A surface that mixes charged side chains with valines, prolines and exposed backbone poses a chemical problem: a binder has to cover the nonpolar parts without leaving polar groups buried and unpaired. The target here was a protein of the peptidase inhibitor family I36 from Nonomuraea, and the binder was a nanobody. All structures, and all verdicts on whether binding rose, fell or held, were computed rather than measured.

Target: MHLTKKAAATMLMAGACVAGTSGAAFATPERAELPGVVSTEAGGVPVATAAAGSLCVYQARDYTSGRYCLSTGDGDLRDNRYHVGTASVNDTVSSFVNRTGYVVEFCNVVNFGTPCVYVPPMSQSPDLGDWDNRFSSIRFHPA

Starting nanobody: EVQLVESGGGVVQPGGSLRLSCVASRITISSRFMAWYRQTPGNQRDWLATIRSSGATFYADSVKGRFTVSRDNAKNTVYLQMNSLRPEDTALYYCRDGRSNYWGQGTLVTVSS

Here is the predicted structure of the unmutated complex.
Amino acid sequence: MHLTKKAAATMLMAGACVAGTSGAAFATPERAELPGVVSTEAGGVPVATAAAGSLCVYQARDYTSGRYCLSTGDGDLRDNRYHVGTASVNDTVSSFVNRTGYVVEFCNVVNFGTPCVYVPPMSQSPDLGDWDNRFSSIRFHPA
Amino acid sequence: EVQLVESGGGVVQPGGSLRLSCVASRITISSRFMAWYRQTPGNQRDWLATIRSSGATFYADSVKGRFTVSRDNAKNTVYLQMNSLRPEDTALYYCRDGRSNYWGQGTLVTVSS
């Protein structure tokens, strides 16, 4: 699995970013689910750090350090900060708790640019593996 | 485009059981998580259960222990086994794949004495 930082794809891709994007280094295999995702019901997560009905993303693994919570999409994490510290949320997310009934899409490039990964409702991951520090935009897929 | 067809709904007495099916076409479900939702009139769809490509399952508290989600990748089909049905389970039931926003027609379950 080859996840790249937002190295710019070439200038010709803007209008053809639907499935089958040509020339881009960001093709994702059909079978890629984010590994390590468990149910929020599995326990071990401080419930007070993620309100019901929200998605929270965390600067460090295991739902620790800075927290940024949202209930609607965010096309550009570069202008968001965690609740403490000065770090941008962009490319610094290391764990998440999704307490919504929505499928959540995390994308490596702002404005939901590929590659992206999808996580189920009511799910969390303490360690994003190859996706650590890769998220630049977040989209909810409502019920 | 993605197509998901739900079936198996019907009228059943409280305490009864039903098995719902969701047949997918134009996608292969083997690499995707699949989910079940239900909807009552005037409300948003409520998430019920998810099954990941690995086979791992997640359930909403309201159905845990009574509903079981399963998948048959060879048939491109997801199932929801519903046991110990209650009147509050009356709803239109939908399946969903983890990557699309497609919603089929659903299958109606009525739990009534």

Numbering runs sequentially along each chain, not by an antibody scheme. Each mutant was built from and compared with the template, the best design up to that point.

## Mutant 1: Ser53Tyr

The binder's Ser53, in CDR2, hydrogen-bonded to the target's Glu33 through both backbone and side chain. As a result of Ser53Tyr, predicted affinity fell sharply. No reliable bound structure emerged. Tyrosine keeps a hydroxyl but holds it much farther out, probably beyond the reach of the original bond.

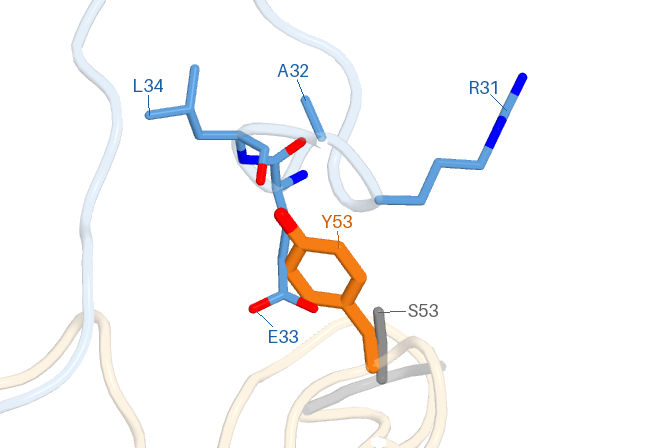
Ser53Tyr laid onto the template's pose near target Arg31 to Leu34, with the old side chain gray, the new one orange and target residues blue. Here and below, any dashes link polar atoms that lie close in one sampled model; a bond that most other predictions lack is treated as absent in the text.

## Mutant 2: Phe33Trp and Ser53Ala

The binder's Phe33, in CDR1, lay against target Glu33, Val103, Tyr118, Val119 and Pro120, and its backbone bonded to Glu33, as did Ser53. After Phe33Trp and Ser53Ala, the binder showed a large loss in predicted affinity. It could not be placed with confidence. The bigger ring, the missing hydroxyl or both may have been responsible.

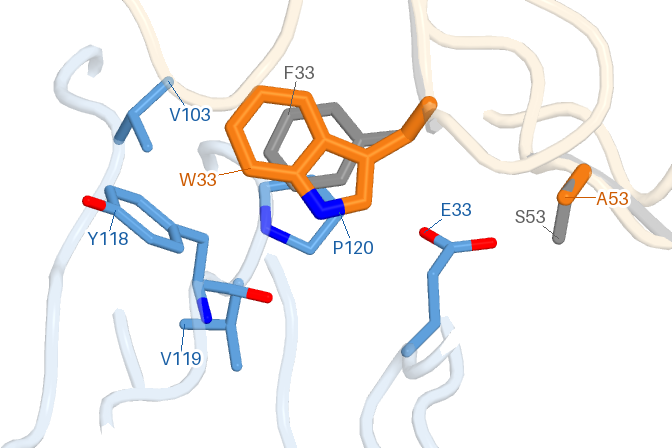
Phe33Trp and Ser53Ala laid onto the template's pose, with target Glu33, Val103 and Tyr118 to Pro120.

## Mutant 3: Arg52Asp and Tyr59Lys

In the binder's CDR2, Arg52 formed a salt bridge with target Glu33 and hydrogen-bonded to the backbone of Leu34 and Val37, while Tyr59 only grazed Glu41. Carrying Arg52Asp and Tyr59Lys, the binder was predicted to interact far more weakly than the template. Its pose was uncertain. Aspartate would be expected to repel Glu33, although the lysine's share could not be separated.

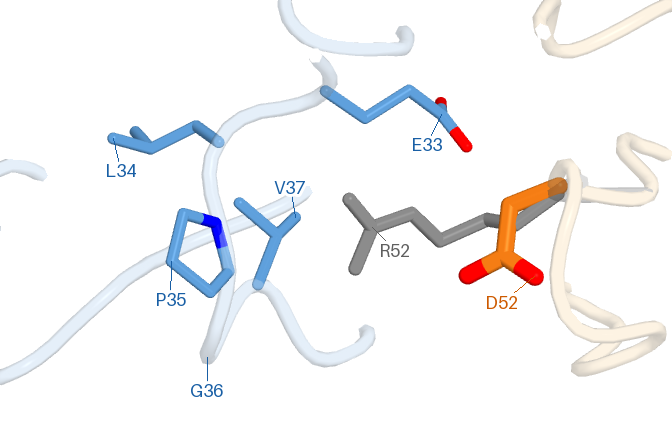
Arg52Asp laid onto the template's pose beside target Glu33 to Val37.

## Mutant 4: Ser31Glu

The binder's Ser31, in CDR1, rested against the target's Arg31. With Ser31Glu engineered in, the target was expected to find the nanobody a looser partner. The glutamate formed no salt bridge with that arginine and merely brushed target Glu33. The acidic neighbours Glu30 and Glu33 may have made another negative charge unwelcome.

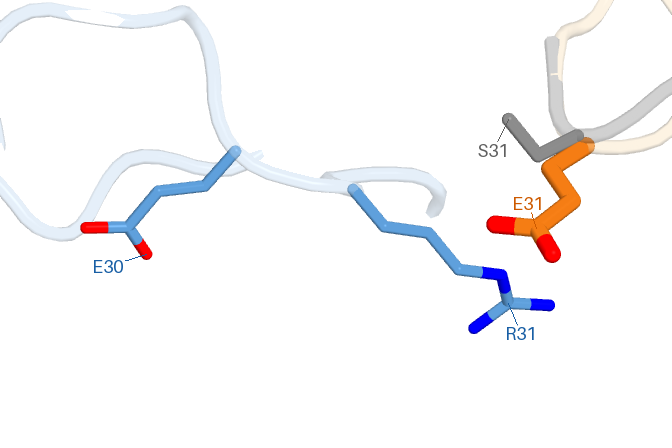
Ser31Glu with target Glu30 and Arg31.

## Mutant 5: Thr50Leu and Arg99Tyr

The binder's Thr50, in CDR2, touched target Pro120. Its Arg99, in CDR3, contacted Glu30 and Tyr118 and bonded to the Glu30 backbone. The Thr50Leu, Arg99Tyr mutant, modelled with the target, appeared to be a stronger binder, and it became the template.

Leu50 stayed on Pro120, while Tyr99 lay against target Arg31 and Tyr118, its backbone bonding to Arg31. Elsewhere, binder Arg52 reached Pro120, and binder Tyr37 and Arg96 reached Pro142. Binder Phe33 left Val119 and Pro120, and binder Arg45 left Ala143. Leucine plausibly suited the nonpolar proline ring, and tyrosine offered a flat, uncharged face to Arg31, but this mutant alone could not divide the credit.

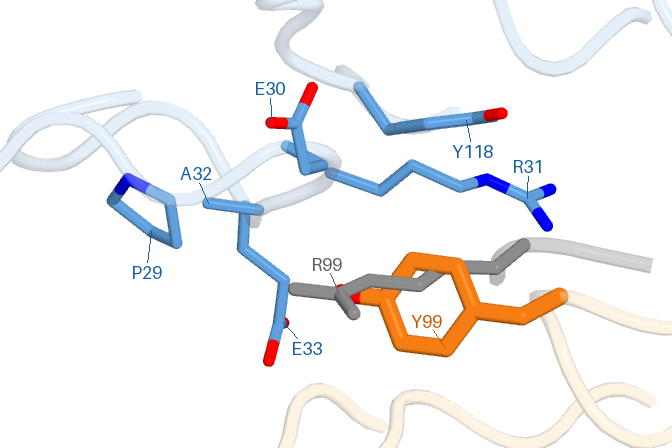
Arg99Tyr with target Pro29 to Glu33 and Tyr118.

## Mutant 6: Phe33Ile and Arg52Tyr

The template's Phe33 contacted target Glu33, Val103 and Tyr118. Its Arg52 paired with Glu33, touched Pro120 and bonded to the Leu34 backbone. As a result of Phe33Ile and Arg52Tyr, computed affinity decreased.

The binder shifted on the target. Ile33 no longer reached Val103, and Tyr52, still against Glu33 and Pro120, bonded to the Tyr118 backbone. The framework's Tyr37 gained hydrogen bonds to target Tyr118 and His141, but these apparently did not repay the lost salt bridge and packing.

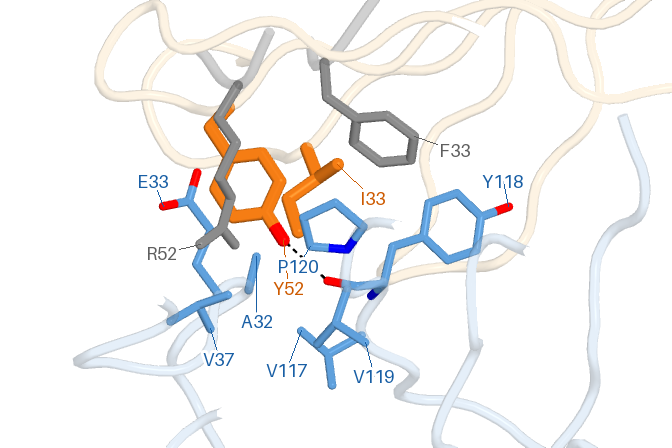
Arg52Tyr and Phe33Ile with target Ala32, Glu33, Val37 and Val117 to Pro120.

## Mutant 7: Arg52His and Tyr99Asp

The binder's Arg52 held target Glu33, and its Tyr99 lay against Arg31 and Tyr118. After Arg52His and Tyr99Asp, predicted affinity stood far below the template's. Modelling gave no dependable complex. Histidine is shorter than arginine and mostly neutral, and aspartate has no ring for packing, so either edit could have contributed.

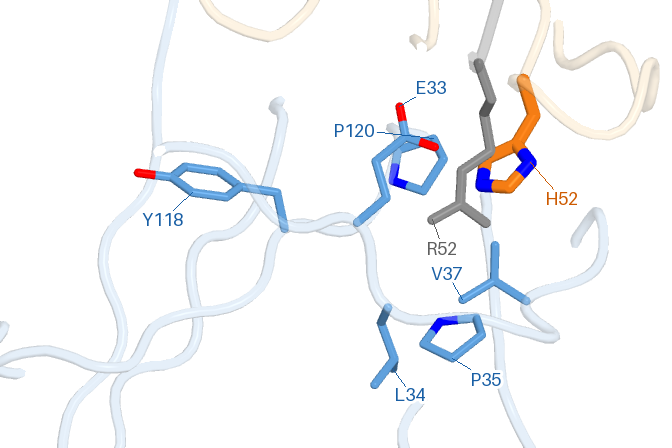
Arg52His with target Glu33, Leu34, Pro35, Val37, Tyr118 and Pro120.

## Mutant 8: Tyr99Arg

This edit restored the starting residue in place of the binder's Tyr99, which met target Arg31 and Tyr118, while keeping Leu50. Carrying Tyr99Arg, the binder formed a much weaker predicted interaction. No convincing pose was found, indicating that tyrosine mattered in this template. Arginine had been accommodated alongside Thr50, so simple repulsion from target Arg31 was unlikely to be the whole explanation.

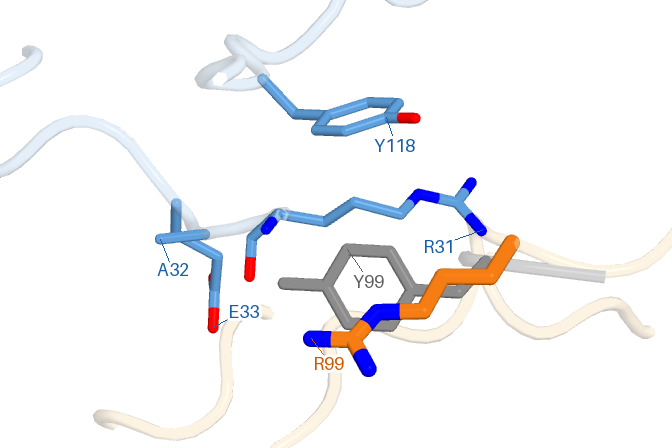
Tyr99Arg laid onto the template's pose, with target Arg31 to Glu33 and Tyr118.

## Mutant 9: Ser53Met

The binder's Ser53 still hydrogen-bonded to target Glu33. With Ser53Met introduced, the nanobody was predicted to be a far looser partner. Its placement was unreliable. The methionine side chain cannot donate a hydrogen bond, and, taken with tyrosine and alanine, the result suggested a need for a short polar side chain.

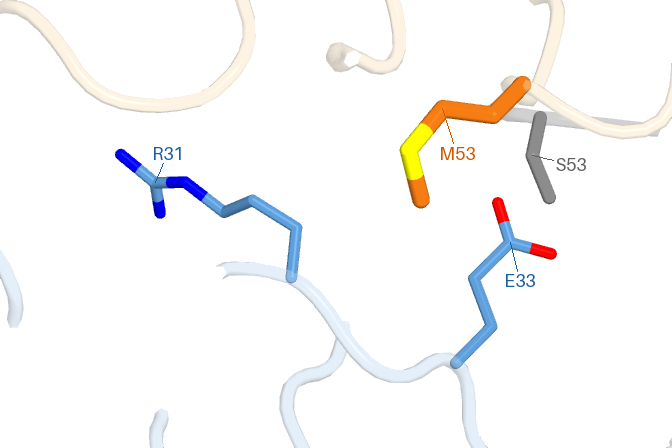
Ser53Met with target Arg31 and Glu33.

## Mutant 10: Leu50Thr

This edit returned the binder's Leu50, which sat on target Pro120, to threonine while keeping Tyr99. The Leu50Thr mutant looked a much weaker binder in the model.

Threonine still touched Pro120, but binder Arg52 lost that proline, and binder Tyr37 and Arg96 lost Pro142. The starting contacts of binder Phe33 and Arg45 returned. Leucine therefore seemed to influence how the wider interface seated. Since each single reversion was costly, Leu50 and Tyr99 probably worked together.

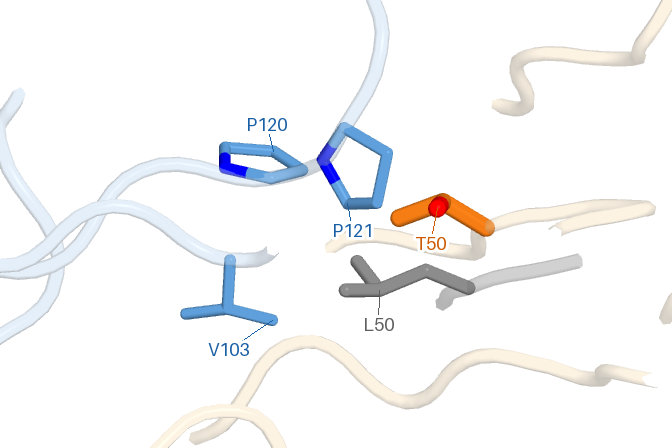
Leu50Thr with target Val103, Pro120 and Pro121.

## Mutant 11: Ser31Gly

In this template, the binder's Ser31 made only glancing contact with target Glu33. As a result of Ser31Gly, predicted affinity increased, and this mutant became the template. Glycine had the same marginal contact, so the contacts did not explain the gain. Its greater backbone freedom may have helped CDR1 settle.

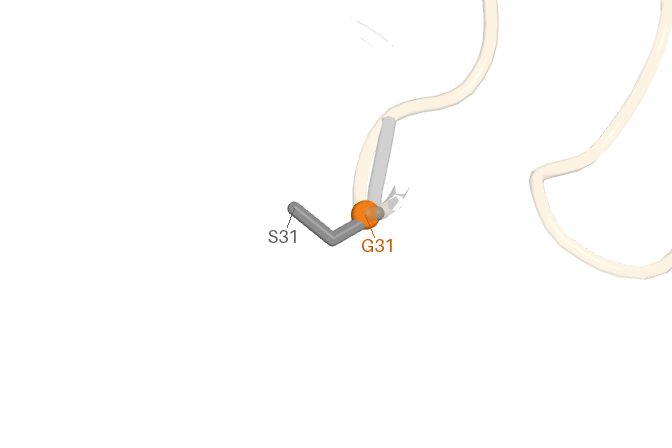
Ser31Gly, with no target residue close enough to be drawn.

## Mutant 12: Arg52Phe

The binder's Arg52 contacted target Glu33, Val37 and Pro120, keeping its salt bridge and its bond to the Leu34 backbone. After Arg52Phe, the binder suffered a steep loss in computed affinity.

The ring lay against Glu33 and Tyr118 with neither polar interaction, and the pose moved. Binder Phe58 lost target Val37 and Val38, and binder Phe33 left Glu33 and met His141. This single edit suggested that arginine's charge and hydrogen bonding anchored the pose in a way that bulk could not.

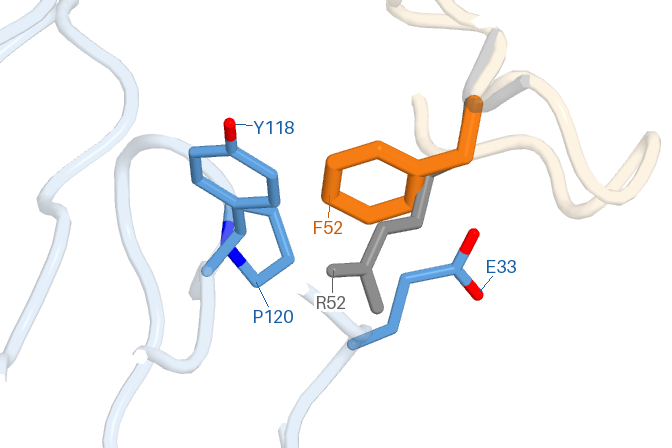
Arg52Phe with target Glu33, Tyr118 and Pro120, the old binder laid onto the new pose.

## Mutant 13: Leu50Glu

The binder's Leu50 covered target Pro120. Carrying Leu50Glu, the binder was expected to interact far more weakly than the template. No bound arrangement could be trusted. A carboxylate against a proline ring would probably lose water without gaining a partner.

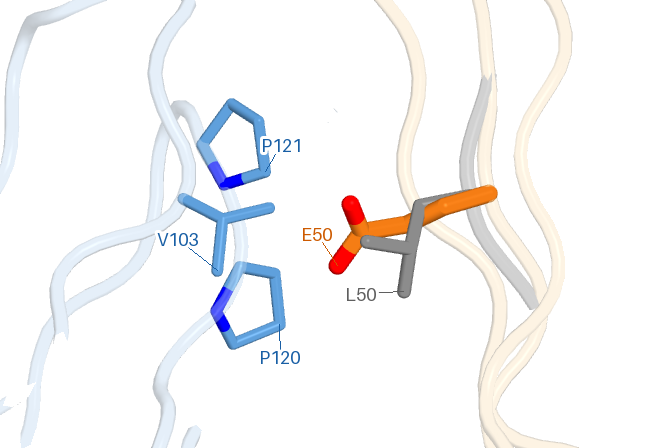
Leu50Glu laid onto the template's pose, with target Val103, Pro120 and Pro121.

## Mutant 14: Phe33Tyr

The binder's Phe33 sat among target Glu33, Val103 and Tyr118. Once Phe33Tyr was built in, the target was predicted to find it a much looser partner. The model did not settle on a credible pose. Only a hydroxyl had been added, which suggested that the site lacked either room or a bonding partner for it.

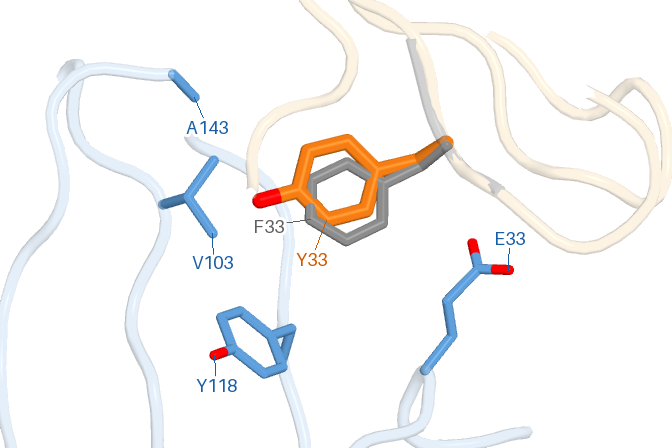
Phe33Tyr laid onto the template's pose, with target Glu33, Val103, Tyr118 and Ala143.

## Mutant 15: Phe33Asp

This edit replaced the same binder ring, between target Glu33, Val103 and Tyr118. As modelled, the Phe33Asp mutant seemed a far weaker binder. It too lacked a well-defined pose. Aspartate removed the nonpolar surface and would have brought a negative charge close to Glu33, both likely penalties.

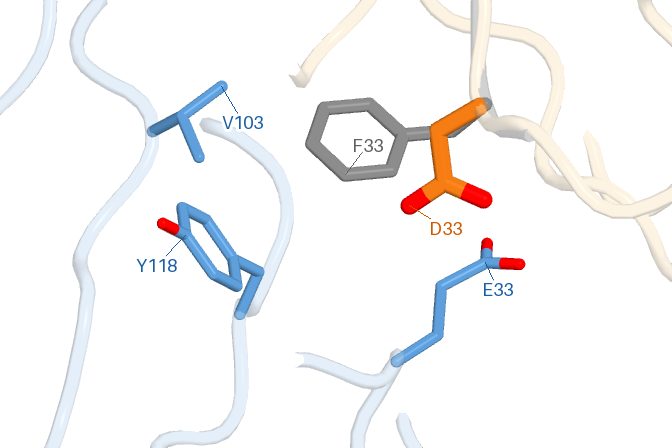
Phe33Asp laid onto the template's pose, with target Glu33, Val103 and Tyr118.

## What the predictions favored

The best design overall was mutant 11, carrying Ser31Gly, Thr50Leu and Arg99Tyr. It was predicted to bind far better than the starting nanobody, and its interface was modelled with confidence.

Final nanobody: EVQLVESGGGVVQPGGSLRLSCVASRITISGRFMAWYRQTPGNQRDWLALIRSSGATFYADSVKGRFTVSRDNAKNTVYLQMNSLRPEDTALYYCRDGYSNYWGQGTLVTVSS

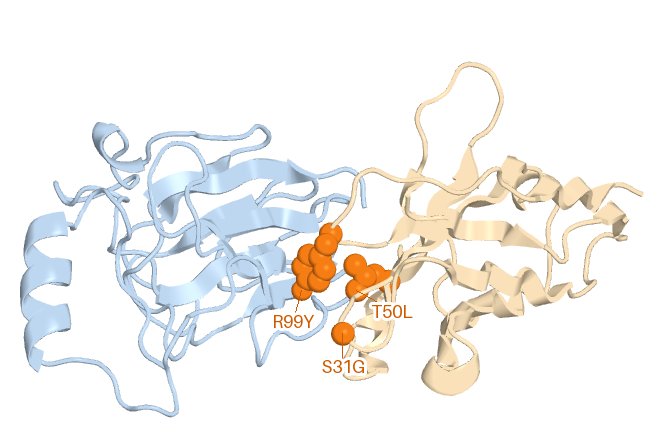
The whole final complex, with the target pale blue, the binder pale orange and side chains that differ from the start as orange spheres.

The predictions favored a polar anchor on the target's Glu33, flanked by closely fitted nonpolar and aromatic side chains. The anchor called for arginine at binder position 52, supplying a salt bridge and a bond to the Leu34 backbone, and a small hydrogen-bonding serine at 53. Beside it, the preferred binder residues were phenylalanine at 33 against Val103 and Tyr118, leucine at 50 on Pro120, and tyrosine at 99 against Arg31, Ala32 and Tyr118. Glycine was preferred at binder position 31, at the edge of the interface.

The binder's Phe58 covered target Val37 to Ser39, its Trp47 met Pro121 and Met122, and its Tyr37 and Arg96 met the C-terminal end. These were never edited, so their requirements remained untested.

The predictions argued against acidic residues at binder positions 31, 33 and 50, bulky side chains at 53, even an added hydroxyl on Phe33, giving up the charge of Arg52, and keeping only one of Leu50 and Tyr99.